The starting design is a 76-residue minibinder that sits with its second and third helices across the strands of its target, a cold-shock DNA-binding domain protein from the Terrabacteria group.

Target sequence: MGRQNGTIKWYNFNKGYGFITREDETEIFVSYRSIEGNGYADLREGQKVSFDVETGQKGLEAVRVRVLD

Starting design: SFPFVLPPNASREELLRLIREAIEILKKEPSSRNPGLVFADELEDSPNMSIEEVREFAKTVKKFYDSLMARLARLQ

Backbone model:
């Protein structure tokens, strides 16, 4: 419902998607299309992010993803 | 489950075997867009990977595999 915090676990720049580790230690899918601003330039393992969760046609995914400092 | 250990001098084919076995286990988790399905798609490109690229892929898959095993162990 509200925003969650997580950490980039893996990101494939060539294909434009990856996974975020959530606070409950599960992974959630993220697409480059869902990353706000210029944050996609900083998507590397260990990067802290905030995001919302939505159910898409293929399941849960992170949306409105923002890089945190 | 199986022991996913990366020997320092593993051959390309040994690395691919470990990757495939881990992917099959990851795919069994009840999750749409789970890491196993994503890595299965990534594996289709393995003929174009160098041994160093395969080794890095194996390290990535192992990271997700080890996390899954840790979560499953906590449920027991």
């Amino acid at each position: 419902m509200g925003r969650q915090n997580g950490t980039i676990k893996w990101y494939n720049f060539n294909k434009g998607y990856g996974f975020i580790t959530r606070e409950d230690e599960t992974e959630i899918f993220v697409s480059y299309r869902s990353i706000e601003g210029n944050g996609y330039a900083d998507l590397r393992e260990g990067q802290k992010v905030s995001f919302d969760v939505e159910t898409g046609q293929k399941g849960l995914e992170a949306v409105r993803v923002r890089v945190l400092d | 489950s199986f022991p996913f250990v990366l020997p320092p001098n593993a051959s390309r084919e040994e690395l691919l075997r470990l990757i495939r076995e881990a992917i099959e286990i990851l795919k069994k988790e009840p999750s749409s867009r789970n890491p196993g399905l994503v890595f299965a798609d990534e594996l289709e490109d393995s003929p174009n990977m160098s041994i160093e690229e395969v080794r890095e892929f194996a390290k990535t898959v192992k990271k997700f595999y080890d996390s899954l095993m840790a979560r499953l162990a906590r449920l027991q």

The binder's P35, V38, F39, T60 and F64 cover an aromatic patch formed by target W10, Y17, F19 and F29. Salt bridges surround it, pairing binder R33, E42, K63, R71 and R74 with target E61, K15, E45, E27 and E25, respectively.

All structures and effects on binding described here come from computational prediction, not from experiments. Each round changes the incumbent, the best binder so far, and is judged against it.

## Round 1

How would R33->Q and F64->D change the interaction with the target?

Result: They are predicted to weaken it greatly, so the starting design stays. Binder R33 touches target F29 and K58 besides pairing with E61, while binder F64 nestles among target K9, W10, F19 and E27. The variant cannot be placed reliably. Aspartate plausibly removes aromatic packing and repels target E27, but either change could contribute.

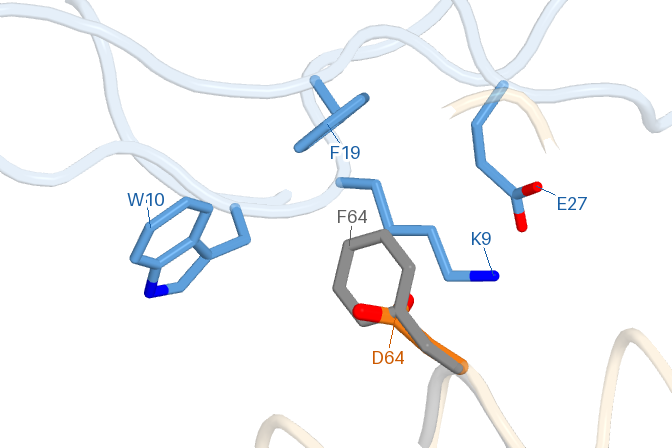
F64->D laid onto the earlier pose near target K9, W10, F19 and E27, with the old side chain gray, the new one orange and target residues blue. Only one of the repeated predictions is pictured each time, with dashes for its possible hydrogen bonds; the text follows the consensus of the predictions, so the two can differ.

## Round 2

Before P35->L goes on an order sheet, does it hurt binding?

Result: No, it is predicted to help, and the variant becomes the incumbent. Both side chains, in helix 2, rest on target F19, but the pose shifts. Binder N34 gains a hydrogen bond to the backbone of target K58, and binder L37 and F39 reach target K58 and F19, respectively. Binder R33 leaves target F29 and K58, perhaps easing repulsion between positive charges.

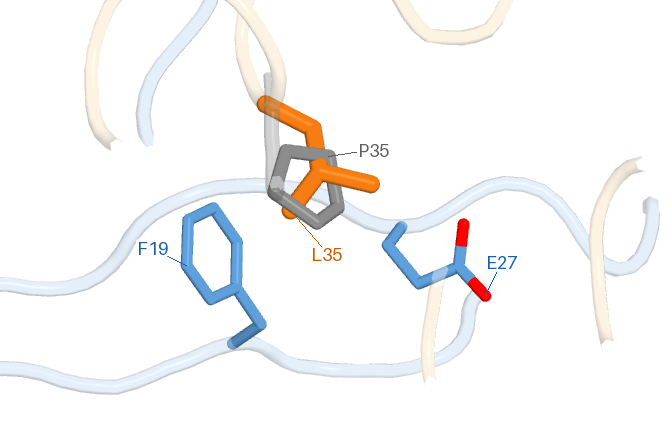
P35->L beside target F19 and E27.

## Round 3

Hypothetically, would N34->S and R71->K make binding worse or better?

Result: Far worse, by prediction, and neither is kept. Binder N34 hydrogen-bonds to the target backbone at F29 and K58, and R71, in helix 3, engages target E25, T26 and E27. No dependable pose emerges. Serine may be too short, and lysine offers fewer hydrogen bonds than arginine.

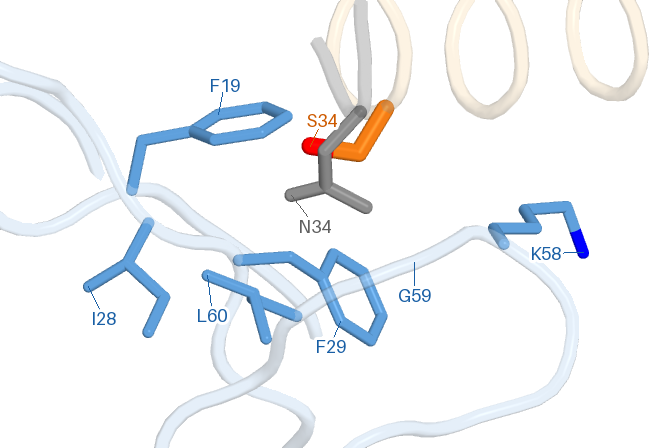
N34->S near target F29, K58 and L60.

## Round 4

What would N34->Q, L35->P and L37->E do to the interaction?

Result: They are expected to strengthen it, and all three carry forward. The longer Q34 touches target F19 and hydrogen-bonds to the target backbone at K58 and L60. The restored P35 still meets target F19, while E37 gives up leucine's contact with target K58. Binder F39 moves from target F19 to W10. Glutamine's reach may help, though its effect is not isolated.

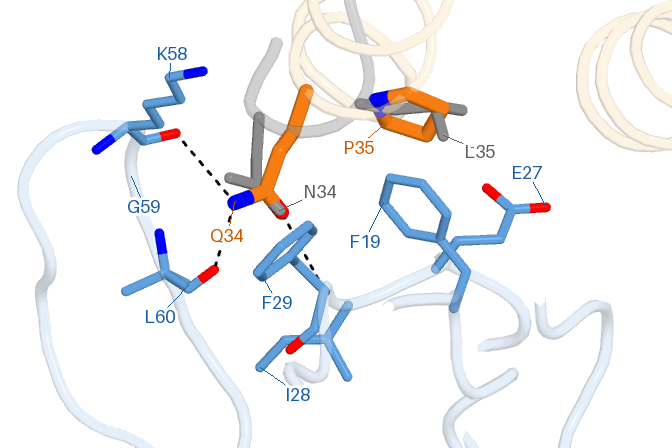
N34->Q and L35->P with target F19, F29, K58 and L60.

## Round 5

Do E42->V, D45->Q and F64->S hurt binding?

Result: Yes, predicted binding suffers badly, and the incumbent stands. Binder E42 lies against target K15 and hydrogen-bonds to target Y17, whereas D45 only grazes that lysine. The new arrangement is uncertain, but valine cannot supply that hydrogen bond, and serine probably leaves a gap over target W10 and F19.

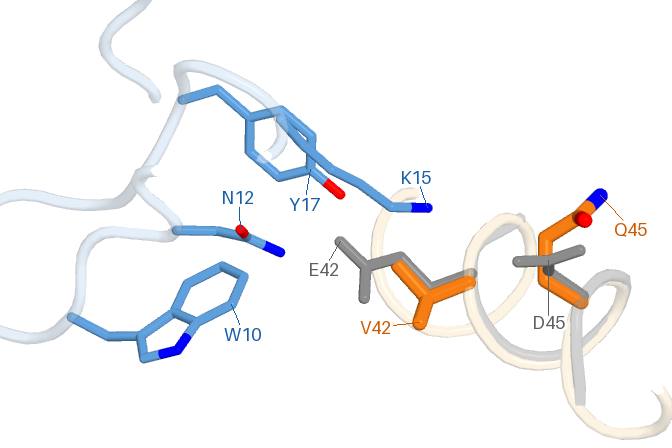
E42->V and D45->Q overlaid on the earlier pose, near target K15 and Y17.

## Round 6

Would V38->A, D41->E and F64->L make this a worse binder or a better one?

Result: Much worse in the prediction, so they are dropped. Binder V38 covers target Y17, F19 and F29, while D41 merely brushes target K58. The variant has no trustworthy placement. Alanine and leucine remain hydrophobic but are smaller than what they replace, which may leave the aromatic patch poorly covered.

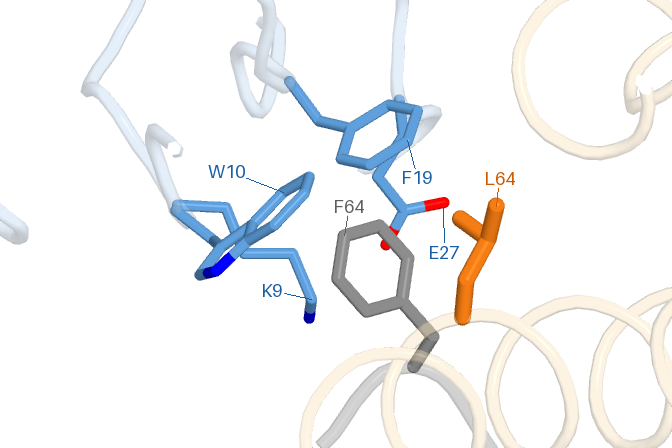
F64->L among target K9, W10, F19 and E27.

## Round 7

How would T60->V and R71->H alter the interaction?

Result: They would weaken it sharply, as modelled, and the incumbent remains. V60 rests on target W10 as threonine does. H71 hydrogen-bonds to target E25 but loses arginine's packing and its salt bridge to target E27. Shorter and mostly uncharged, histidine seems the likelier cause, although binder K63 also loses its hydrogen bond to the backbone of target K9.

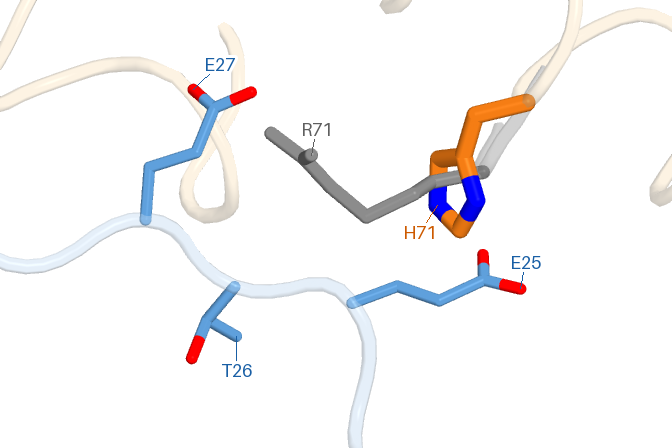
R71->H beside target E25, T26 and E27.

## Round 8

Before V38->H, E42->F and M49->D are ordered, do they harm binding?

Result: Yes, computed binding suffers, and none is kept. H38 meets the same target aromatics as valine. F42 retains target K15 but loses both packing and hydrogen bonding with target Y17. Binder loop position 49 makes no lasting target contact either way. The lost contacts or histidine's polarity could explain the decline.

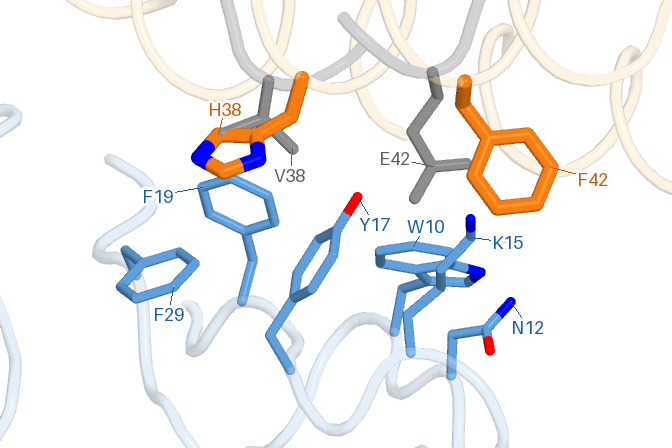
E42->F and V38->H with target K15, Y17, F19 and F29.

## Round 9

Would binding be worse or better with F64->D and S67->Y?

Result: It is predicted to be far worse, leaving the incumbent in place. Binder S67 hydrogen-bonds to target K9, which binder F64 also touches. No reliable pose is found. Tyrosine may crowd this spot, but every variant lacking F64 has fared very poorly, suggesting that its ring matters.

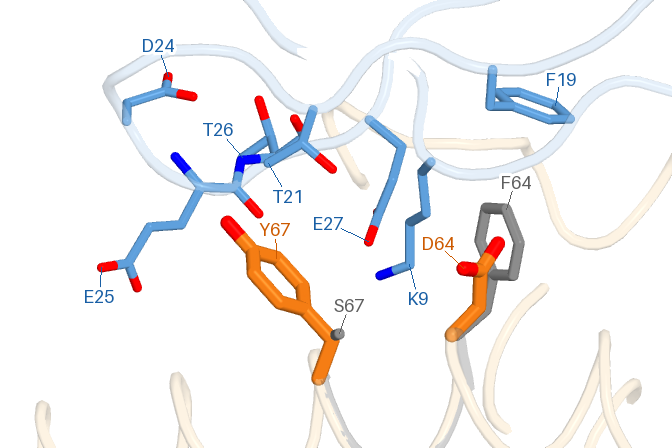
F64->D and S67->Y set onto the earlier pose, near target K9, F19 and E27.

## Round 10

How would P35->Y and E42->D affect the interaction?

Result: They are predicted to weaken it severely and are discarded. The variant's contacts are uncertain. Proline and leucine both fit against target F19, but tyrosine may be too bulky. Aspartate preserves the charge of binder E42 yet may fall short of target Y17.

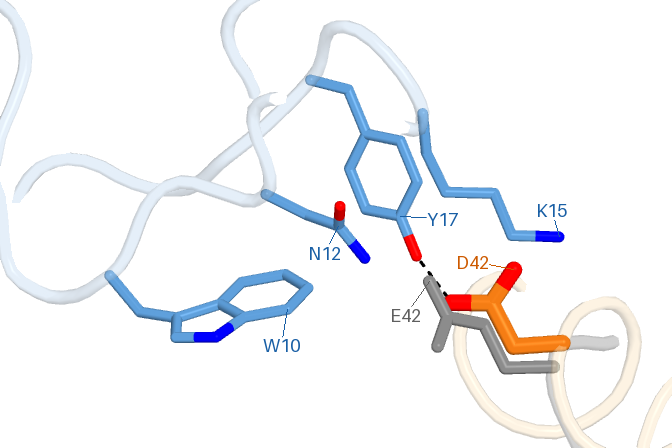
E42->D near target W10, N12, K15 and Y17.

## Round 11

Is there a cost to binding from D41->N, E42->D and R71->E?

Result: Yes, a large predicted cost, so the incumbent holds. With no credible pose, the explanation rests on chemistry. Glutamate at binder position 71 would face acidic target E25 and E27, probably turning attraction into repulsion. Shortening binder E42 and neutralizing D41, near target K58, may add to the loss.

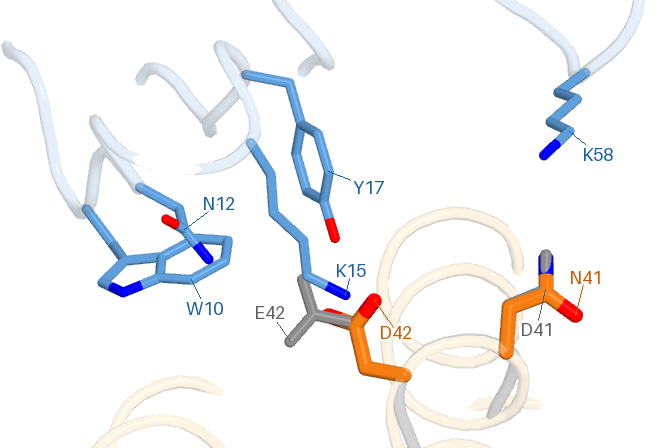
E42->D and D41->N superimposed on the earlier pose, with target K15, Y17 and K58.

## Round 12

Hypothetically, would F39->P and K63->Q leave binding worse or better?

Result: Far worse, as computed, and both are rejected. Binder F39 leans on target W10, and K63 links to target E45 and the backbone of target K9. The variant's position is unresolved. Proline removes a ring and may distort helix 2, while glutamine cannot form a salt bridge.

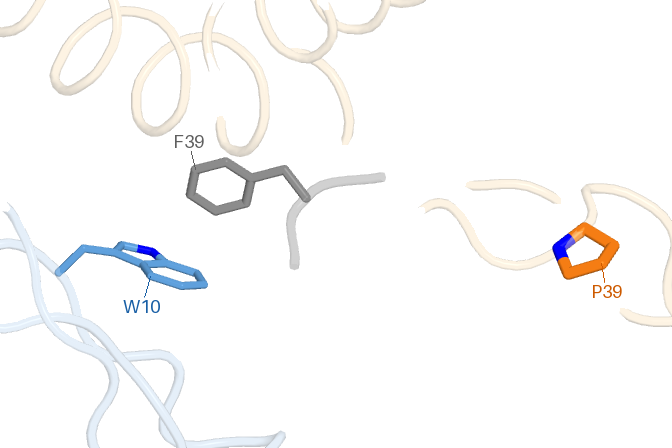
F39->P laid onto the earlier pose beside target W10.

## Round 13

What would S31->A, S32->Y and V38->Y do to the interaction?

Result: They are predicted to strengthen it, giving a new incumbent. In the binder's loop, where the serines make little contact, A31 now touches target T26 and forms a backbone-to-backbone hydrogen bond with target E27, against which Y32 also lies. Y38 keeps valine's aromatic partners and extends to target K58. Broader coverage may outweigh the hydrogen bonds that binder K63 and R71 lose to the target backbone, though no single change can be credited.

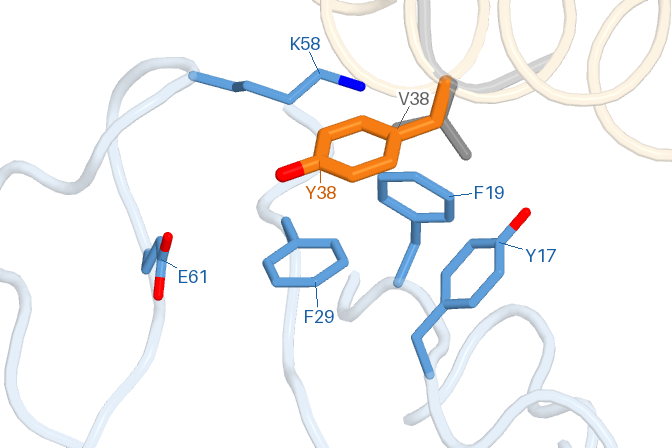
V38->Y among target Y17, F19, F29 and K58.

## Round 14

Before A31->E and E42->Q join an order, do they hurt binding?

Result: Yes, modelled binding suffers greatly, and the incumbent stays. The variant cannot be positioned with confidence. E31 would bring negative charge toward target E25 and E27, possibly dislodging the loop, and Q42 would forfeit glutamate's salt bridge with target K15.

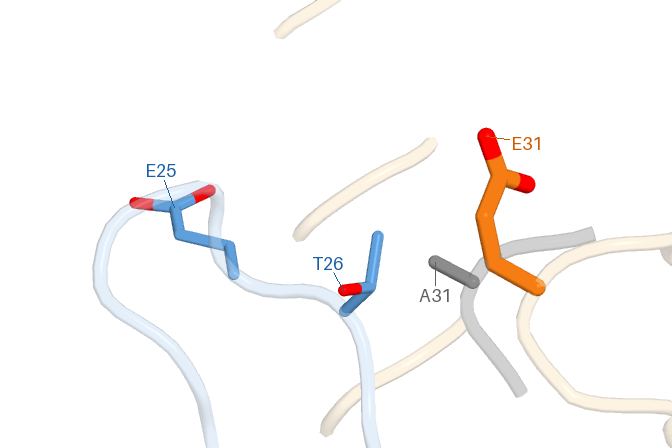
A31->E next to target E25 and T26.

## Round 15

Would A31->R, Y32->W and K63->R make binding worse or better?

Result: Much worse, by prediction, so none carries forward. Binder A31 and Y32 fit along target T26 and E27, while K63 touches target W10 and pairs with target E45. No convincing pose results. All three replacements are larger, so crowding may override any attraction between arginine and the target's acids.

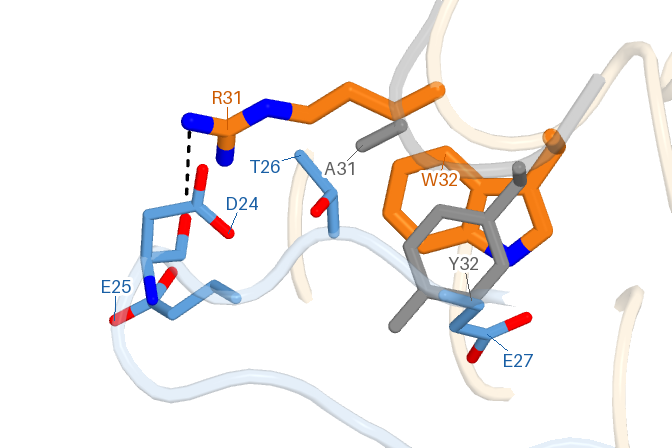
A31->R and Y32->W near target D24, E25, T26 and E27.

## Round 16

How would E37->L and E42->W change the interaction?

Result: They are expected to strengthen it, and both are kept. L37 settles against target K58, which glutamate hardly reaches. W42 gives up the salt bridge to target K15 and the hydrogen bond to target Y17, but lies against both K15 and W10 of the target. Added nonpolar contact from the pair plausibly repays those losses.

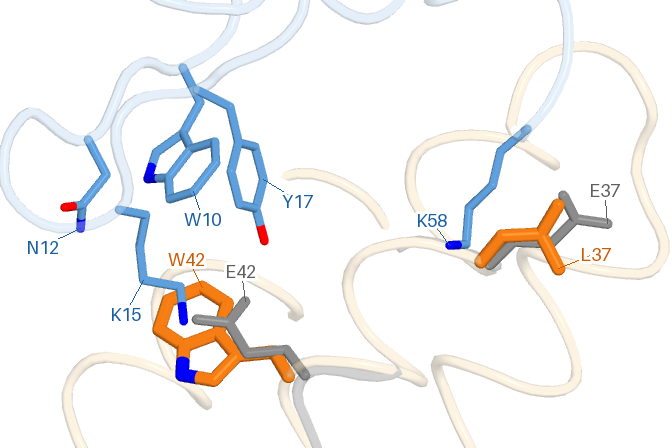
E42->W and E37->L with target W10, K15, Y17 and K58.

## What the target wants

The round 16 design is the best overall, with a confidently modelled interface and far better predicted binding than the start. Its net changes are S31->A, S32->Y, N34->Q, V38->Y and E42->W.

Final design: SFPFVLPPNASREELLRLIREAIEILKKEPAYRQPGLYFADWLEDSPNMSIEEVREFAKTVKKFYDSLMARLARLQ

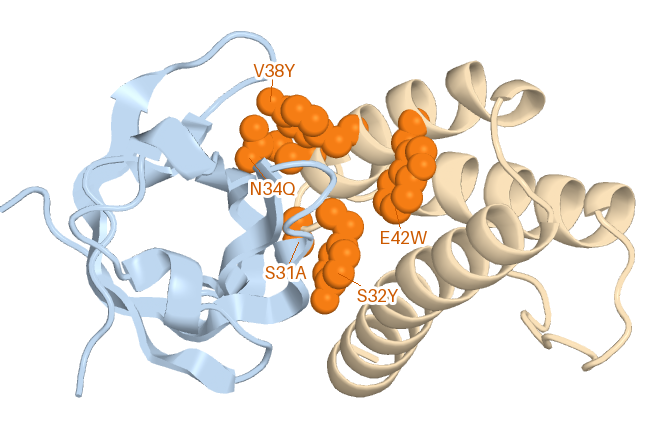
The final complex, with the target pale blue, the binder pale orange and side chains that differ from the start as orange spheres.

The predictions favor broad hydrophobic and aromatic cover for target W10, Y17, F19 and F29, supplied by binder P35, Y38, F39, W42 and F64. Around that core, they favor a small residue at binder position 31 with tyrosine beside it, Q34 hydrogen-bonding to the target backbone, and L37 against target K58. Positive side chains suit the acidic rim, where binder K63 pairs with target E45, and R71 and R74 with target E25.

The predictions disfavor variants that replace binder F64 or R71, put proline at 39 or aspartate at 42, or place long charged residues at 31. Because these changes all come in combinations, the preferences at individual positions remain inferences.